Client: A phenylalanine stands out on a strand near the end of my target, a DUF3887 domain-containing protein from Rhodobacterales.

Target sequence: MSRILVFLACTLFPGVLHAEIPLFKTHQDYVDFVDSKVMSRDFIPLIKQLGGDDEYTDAQLKSTNAQLLNVMPFDFTGTELIKNVRLSASFTQEMRVFWNAKSSYVYFYSLLHHREDGVVVLKFNLNTNSDKIFEKF

My starting minibinder, 64 residues long: QKKRYNLYMEVQLLENKNGEYRYFLYLFIEAYDDDDDDDDDDDDDEEFEEAEKEYEEEVEEFLQ

In silico complex, binder last:
């Protein structure tokens, strides 16, 4: 049996100064958003909110969403924070796991800046291999 | 259906020396058949690492 490799790397090179960075009002708002979107596999709003609303065309988002739904063909039914590391007074790393009754597991890493005016997501990673996420700690 | 997938999706927000912000997305998906183990693990790791290197070079170019 052969393997099929799908590779997508997207970078944008606009000389654009971003005046505002998306914020969550509270850490709990961030957690609620991520849990909701990942558990229902609603990846387009997830990517737009965490990865820049205008960074991708609708066609790119739809294609990415379709590929993610192939990887994760069923909604998730459970989630848990399994690692939380404080890097400094205002920076943290978090790892969450999502699972369903079909024994599918996916892991979600985030790097967060807890500012006085809200929470900024500096990086996130969605991954079927937990070791790749543990390496980021 | 017996298809299985490896997924690595990363998005980060970075600031360059000019104070510009940009999002970078890296997506790697590999489909494989879990019933057949005749694929070579070393070859798969090289493809992932080469793709990740290309992404990291684009990030580094932005940060310069």
């Amino acid at each position: 049996m052969s393997r099929i490799l799908v590779f997508l790397a997207c970078t944008l090179f606009p000389g654009v100064l971003h005046a505002e960075i998306p914020l969550f009002k509270t850490h709990q708002d961030y957690v609620d958003f991520v849990d909701s979107k990942v558990m229902s596999r609603d990846f387009i709003p997830l990517i737009k909110q965490l990865g820049g609303d205008d960074e991708y065309t609708d066609a790119q988002l739809k294609s990415t969403n379709a590929q993610l739904l192939n990887v994760m063909p069923f909604d998730f039914t459970g989630t848990e924070l399994i690692k939380n590391v404080r890097l400094s007074a205002s920076f943290t790393q978090e790892m969450r796991v999502f699972w369903n009754a079909k024994s599918s597991y996916v892991y979600f890493y985030s790097l967060l800046h807890h500012r006085e005016d809200g929470v900024v997501v500096l990086k996130f990673n969605l991954n079927t291999n937990s070791d790749k996420i543990f390496e980021k700690f | 259906q017996k298809k299985r997938y490896n997924l690595y999706m990363e998005v980060q927000l970075l600031e360059n020396k000019n104070g510009e912000y940009r999002y970078f997305l890296y997506l790697f998906i590999e489909a494989y058949d879990d019933d057949d183990d005749d694929d070579d693990d070393d070859d798969d790791d090289e493809e992932f690492e080469e793709a990740e290197k290309e992404y990291e070079e684009e990030v580094e170019e932005f940060l310069q």

Consultant: That is target F124, and the binder's first strand pairs with the strand carrying it. All structures and binding outcomes here are computed rather than measured. Each mutant is compared with the incumbent, the best design so far.

Client: Binder V11 packs against target F124 and Y26 against target F7; E54 grazes F7, and D33 has no steady contact. Is V11L+Y26N+D33R+E54N likely to harm binding?

Consultant: Yes, it is predicted to be very harmful. L11 reaches target I47, L50 and G51, but N26 and N54 leave F7. Losing the aromatic contact may contribute, though no mutation is isolated.

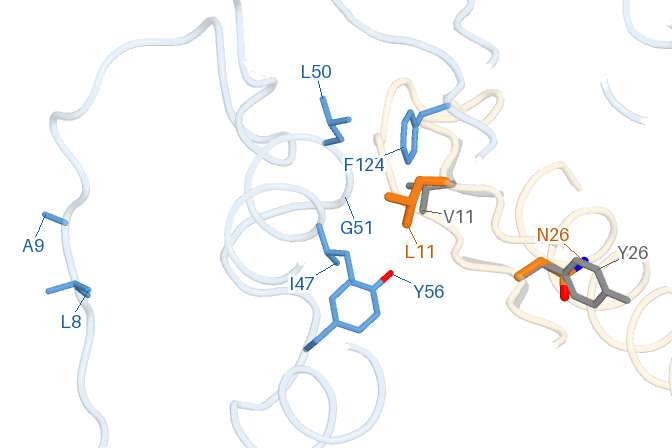
V11L and Y26N near target I47, L50 and F124, with old side chains gray, new ones orange and target residues blue. Dashes in these pictures mark polar contacts in a single prediction; the text goes by what most predictions agree on, which may be fewer bonds.

Client: Binder A31 has no steady contact, while D41 forms a salt bridge with target R3. Is A31W+D41E neutral?

Consultant: No, the prediction is detrimental. W31 finds target I4, but E41 loses the salt bridge, which the added packing may not repay.

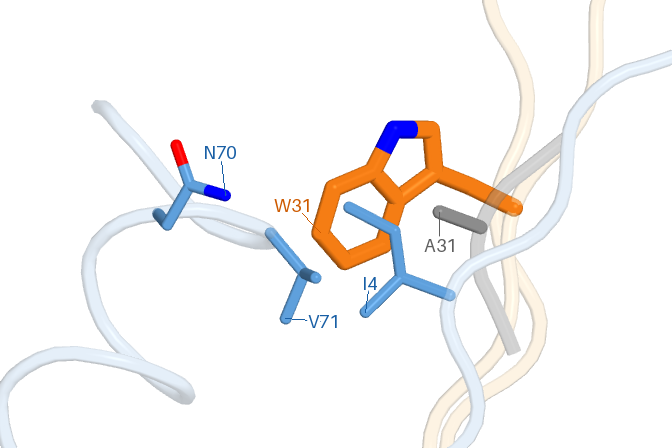
A31W with target I4, N70 and V71.

Client: On the second strand, binder L27 brushes target A9, T64 and L68, and F28 brushes L5 and L8. D38 grazes target M1; Y32 has no steady partner. Characterise the outcome of L27P+F28L+Y32H+D38N.

Consultant: Severely impaired binding is predicted, with no reliable placement of the binder. Proline lacks a backbone NH and may disrupt the strand.

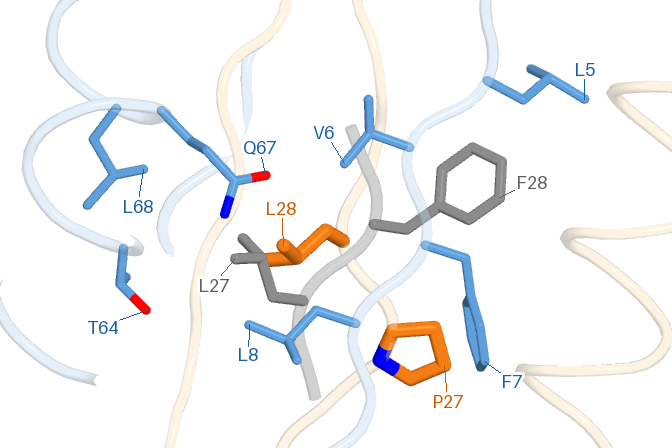
L27P and F28L laid onto the earlier pose, near target L5, L8 and L68.

Client: Binder E20 grazes target L17, R22 grazes L12 and G15, and D44 pairs with R3. Does E20Q+R22F+L27F+D44E hurt or help?

Consultant: It hurts badly in the model. F27 packs against target T64, Q67 and L68, F22 against P14 and Q20 against L17, while E44 keeps the salt bridge. Binder M9 loses target F124, but the contacts hardly explain so large a drop.

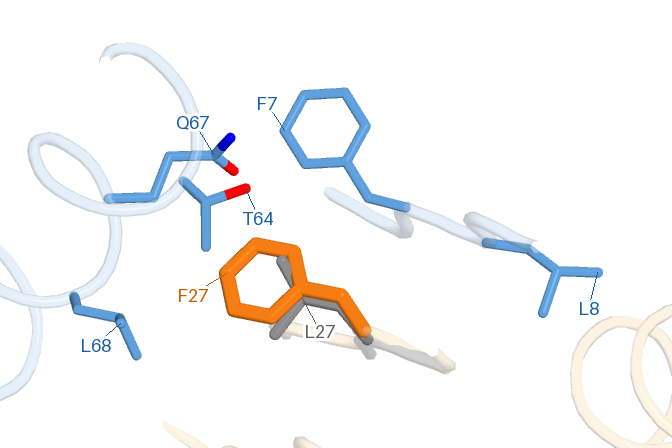
L27F with target T64, Q67 and L68.

Client: Binder L13 rests on target I21 and pairs its backbone with L122. Characterise the effect of L13F+A31V.

Consultant: Strongly unfavourable, by prediction. F13 keeps the backbone bond but loses I21, and V31 only skims the target. The ring may fit less well than leucine.

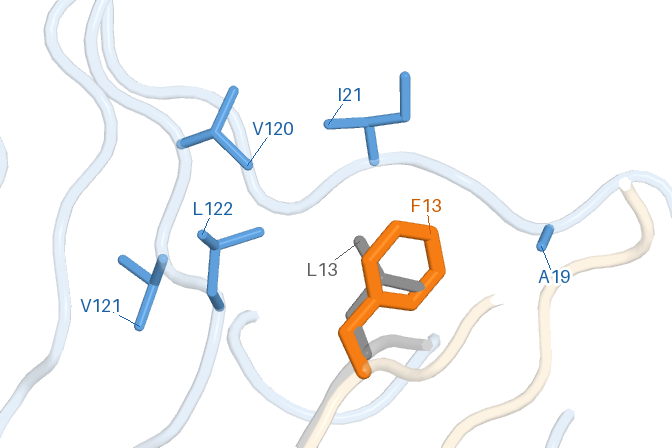
L13F with target I21 and L122.

Client: Binder Y5 lies on target N70 and V71. E10 touches target K123, hydrogen-bonds to N125 and forms a salt bridge with K136; E58 has no steady contact. What would you anticipate from Y5F+E10D+D44E+E58D?

Consultant: A decline in predicted binding. F5 keeps its packing and D10 pairs with both lysines, while E44 loosens from target R3. The cause is unclear.

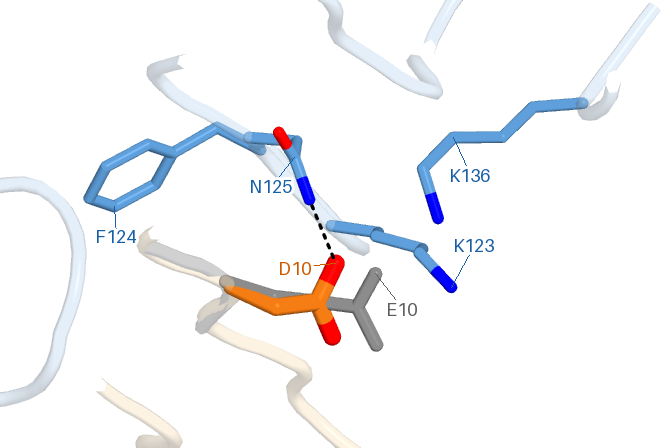
E10D with target K123, N125 and K136.

Client: Binder N6 grazes target T128, and Y23 lies over target G51, G52 and E55. Is N6F+Y23F likely to be harmful?

Consultant: No, likely beneficial, and it becomes the incumbent. F6 packs against target N129 and K132, while F23 adds H18 and P22. Rings can cover a lysine's hydrocarbon stem or a proline, so either mutation could be helping.

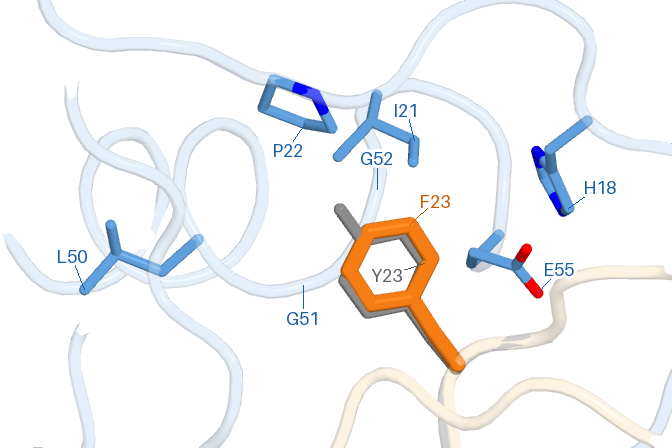
Y23F with target H18, P22, G51, G52 and E55.

Client: Binder Q12 leans on target K123, and V11 on F124. Is V11I+Q12E neutral?

Consultant: No, it is computed to be detrimental. I11 adds target I47 and G51, and E12 gains a salt bridge with K123, yet binder L13 loses packing on L122. The contacts give no clear reason.

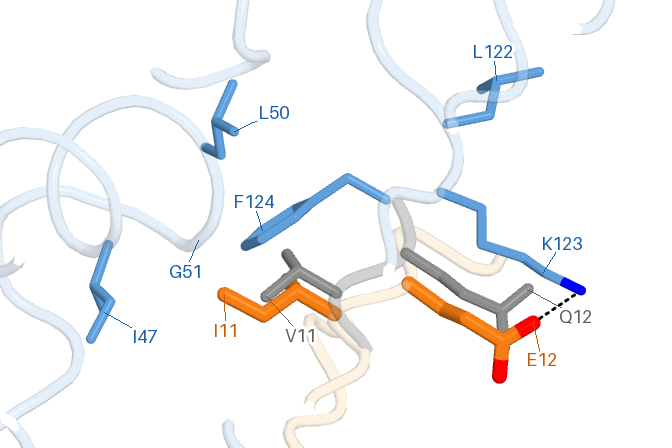
V11I and Q12E with target I47, G51, K123 and F124.

Client: Binder F23 covers target H18, P22, G51, G52 and E55. E30 skims target I4 and L5, E58 skims T11, and E47 has no steady partner. Characterise the outcome of F23L+E30L+E47S+E58D.

Consultant: Greatly impaired binding in the model. L23 reaches target Y56 but gives up H18, P22 and E55, and the other new residues make no steady contact. That patch may prefer a broad ring.

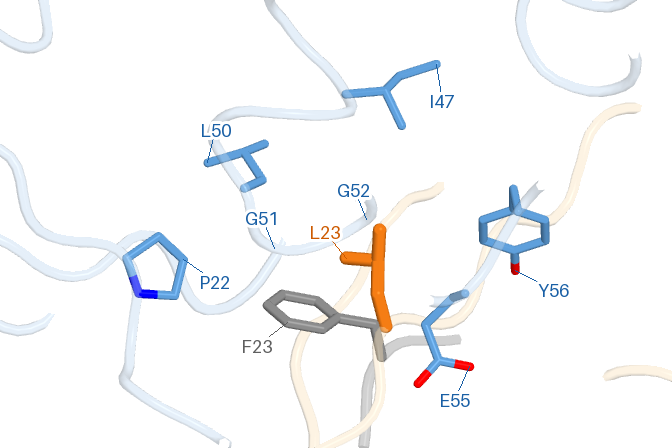
F23L with target P22, G51, G52, E55 and Y56.

Client: Binder L27 now brushes target F7, L8 and T64, and E30 still skims I4 and L5. Does L27A+E30K hurt or help?

Consultant: It is predicted to hurt considerably. A27 loses T64, and K30 sits close to target R3. Repulsion between those positive charges is a plausible contributor.

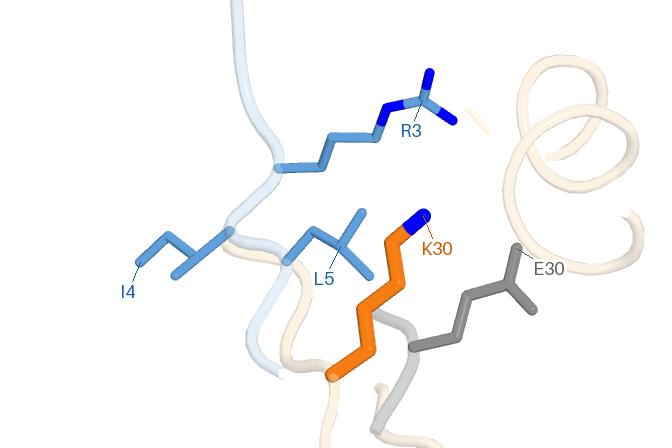
E30K with target R3, I4 and L5.

Client: Binder M9 nestles among target I47, L68, F124 and L126, near V11. Characterise the effect of M9L+V11I+E30Y+E47L.

Consultant: Unfavourable: predicted binding suffers. L9 loses target I47 while I11 picks it up, and Y30 and L47 contribute little contact. Removing two acids could matter, but these mutations aren't separated.

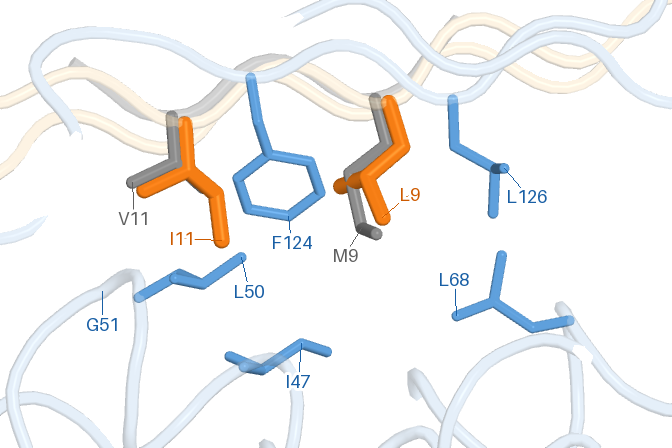
M9L and V11I with target I47, L68, F124 and L126.

Client: Binder Y21 packs against target I21 and L25 against Y56; E58 grazes T11, and E52 has no steady contact. What would you anticipate from Y21L+L25M+E52K+E58Q?

Consultant: A predicted improvement, so this is the new incumbent, with a shifted pose. L21 keeps I21, and Q58 meets target F7. M25 keeps Y56 and gains both packing and a backbone bond with target L8. Better strand pairing may explain it, though the credit belongs to the set.

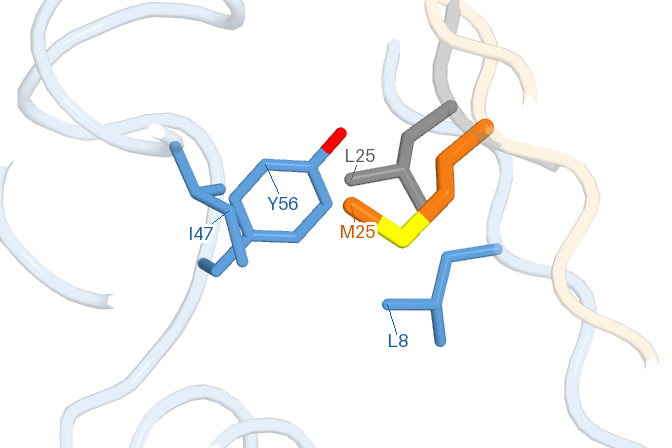
L25M with target L8, I47 and Y56.

Client: Binder Y8 lies on target N127 and K132 and hydrogen-bonds to K136, the salt-bridge partner of binder E10. Is Y8D+E10K likely to be harmful?

Consultant: Yes, likely very harmful. D8 hydrogen-bonds to target N125 and N127 but leaves K132 and K136, and K10 brings a positive charge near K136. Lost ring packing and repulsion probably both count.

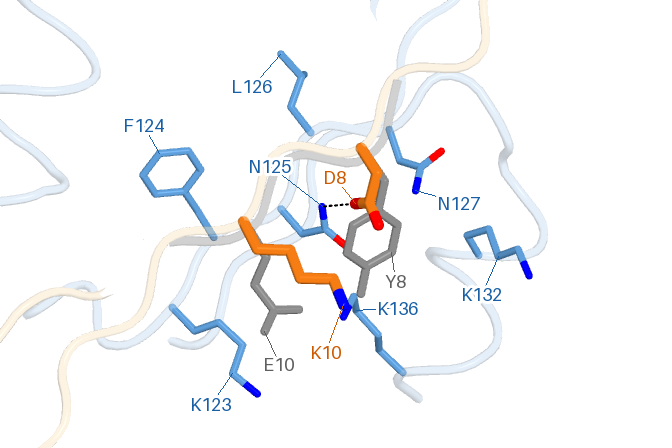
Y8D and E10K with target N125, N127, K132 and K136.

Client: Binder M9 still touches target I47, L68, F124 and L126, and V11 touches F124. Is M9L+V11I alone neutral?

Consultant: Yes, about neutral in the prediction, so the incumbent stays. L9 drops I47 and L68, while I11 gains I47 and G51, perhaps compensating. This hints that the pair's earlier companions caused that decline, though the incumbent has since changed.

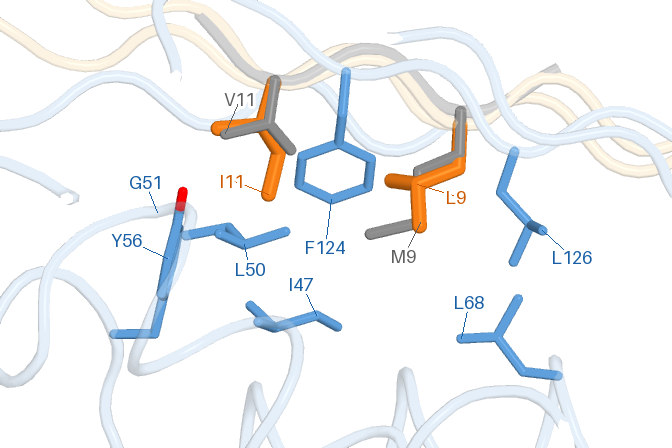
M9L and V11I with target I47, G51, L68 and F124.

Client: Binder E20 now rests on target P14, with V11 still on F124. Characterise the outcome of V11E+E20A.

Consultant: Sharply impaired binding is predicted, and the model finds no convincing pose. Burying a carboxylate against hydrophobic F124 is the likelier culprit.

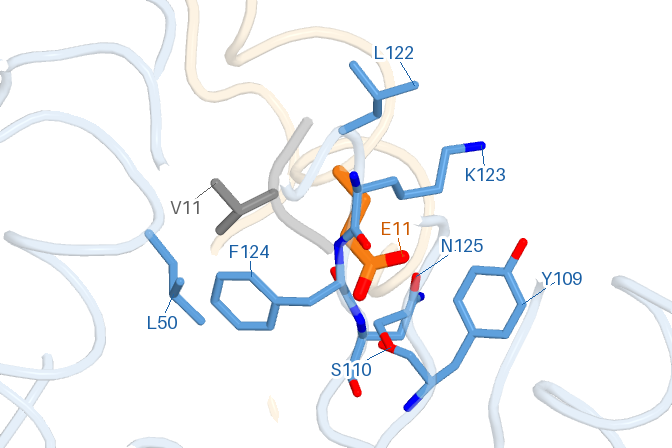
V11E laid onto the earlier pose, near target L50, L122 and F124.

Client: Binder R22 now lies along target A9, C10 and T11, hydrogen-bonding to the latter two. D44 pairs with target R3. Does R22K+D44E hurt or help?

Consultant: Neither, by prediction, and it isn't carried forward. K22 only grazes target F13, and E44 loses its salt bridge. Those contacts appear dispensable here.

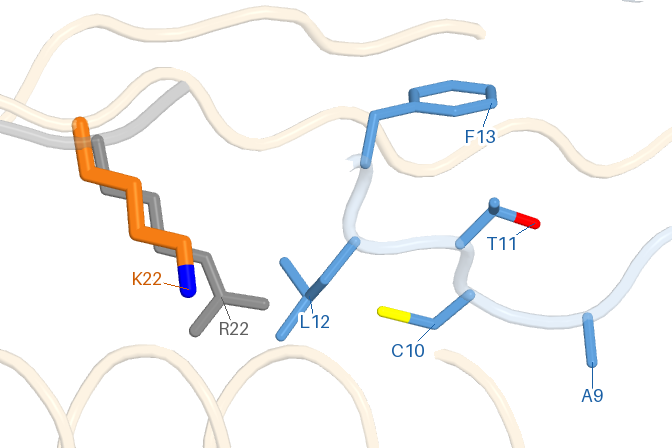
R22K with target A9, C10, T11 and F13.

Client: Binder Y32 touches target M1, Y8 and E10 both hold K136, and R22 bonds to C10 and T11. Characterise the effect of Y8D+E10L+R22E+Y32V.

Consultant: Very unfavourable for modelled binding. Neither D8 nor L10 engages K136, E22 only skims T11, and V32 leaves M1. No like charge faces K136 this time, so lost contacts may be enough.

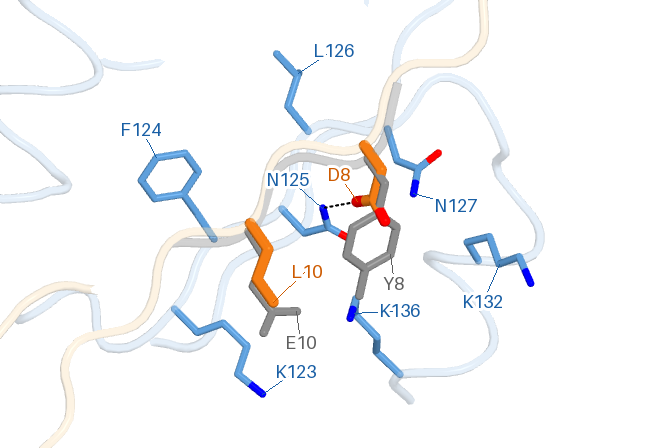
Y8D and E10L with target K123, N125, N127 and K136.

Client: Binder A31 now pairs its backbone with target S2, and E47 forms a salt bridge with R3. Y8 and R22 sit as before. What would you anticipate from Y8L+R22M+A31Y+E47N?

Consultant: A steep predicted decline, with no trustworthy pose to inspect. Every mutant replacing Y8 fares badly, which suggests it matters, although it never changes alone.

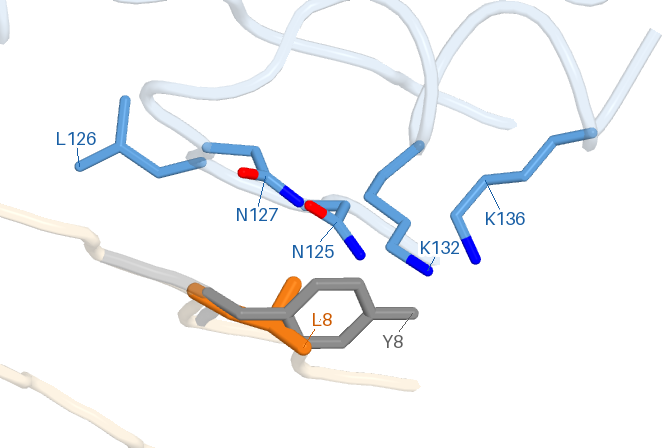
Y8L with target N127, K132 and K136.

Client: Which design is best overall?

Consultant: The one carrying N6F+Y23F and Y21L+L25M+E52K+E58Q. It is predicted to bind far better than the start, with a confidently modelled interface.

Its sequence: QKKRYFLYMEVQLLENKNGELRFFMYLFIEAYDDDDDDDDDDDDDEEFEEAKKEYEEQVEEFLQ

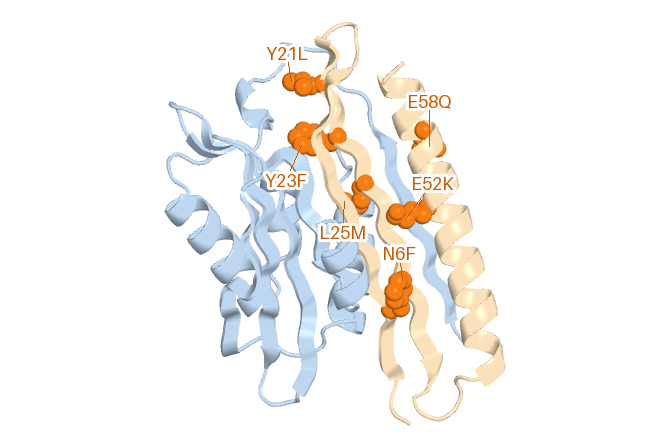
The final complex, target pale blue and binder pale orange, with side chains that differ from the start as orange spheres.

Client: So what does this target want?

Consultant: The predictions favor two binder strands with intact backbone pairing, one along target L122 to T128 and the other along target S2 to L8. On the first, they favor hydrophobic side chains at binder 7, 9, 11 and 13, facing target V71, L68, L126, F124 and I21; leucine at 9 with isoleucine at 11 is tolerated. Rings at binder 6 and 8 cover target K132, and glutamate at 10 meets N125 and K136.

On the second, they favor phenylalanine at 23 over target P22, G51 and G52, methionine at 25 by L8 and Y56, tyrosine at 26 on F7, and an acid at 30 near R3. They disfavor proline in that strand, charge at 11, phenylalanine at 13, losing Y8, and lysine facing target R3 or K136. Since the mutations come in groups, each single-position preference remains an inference.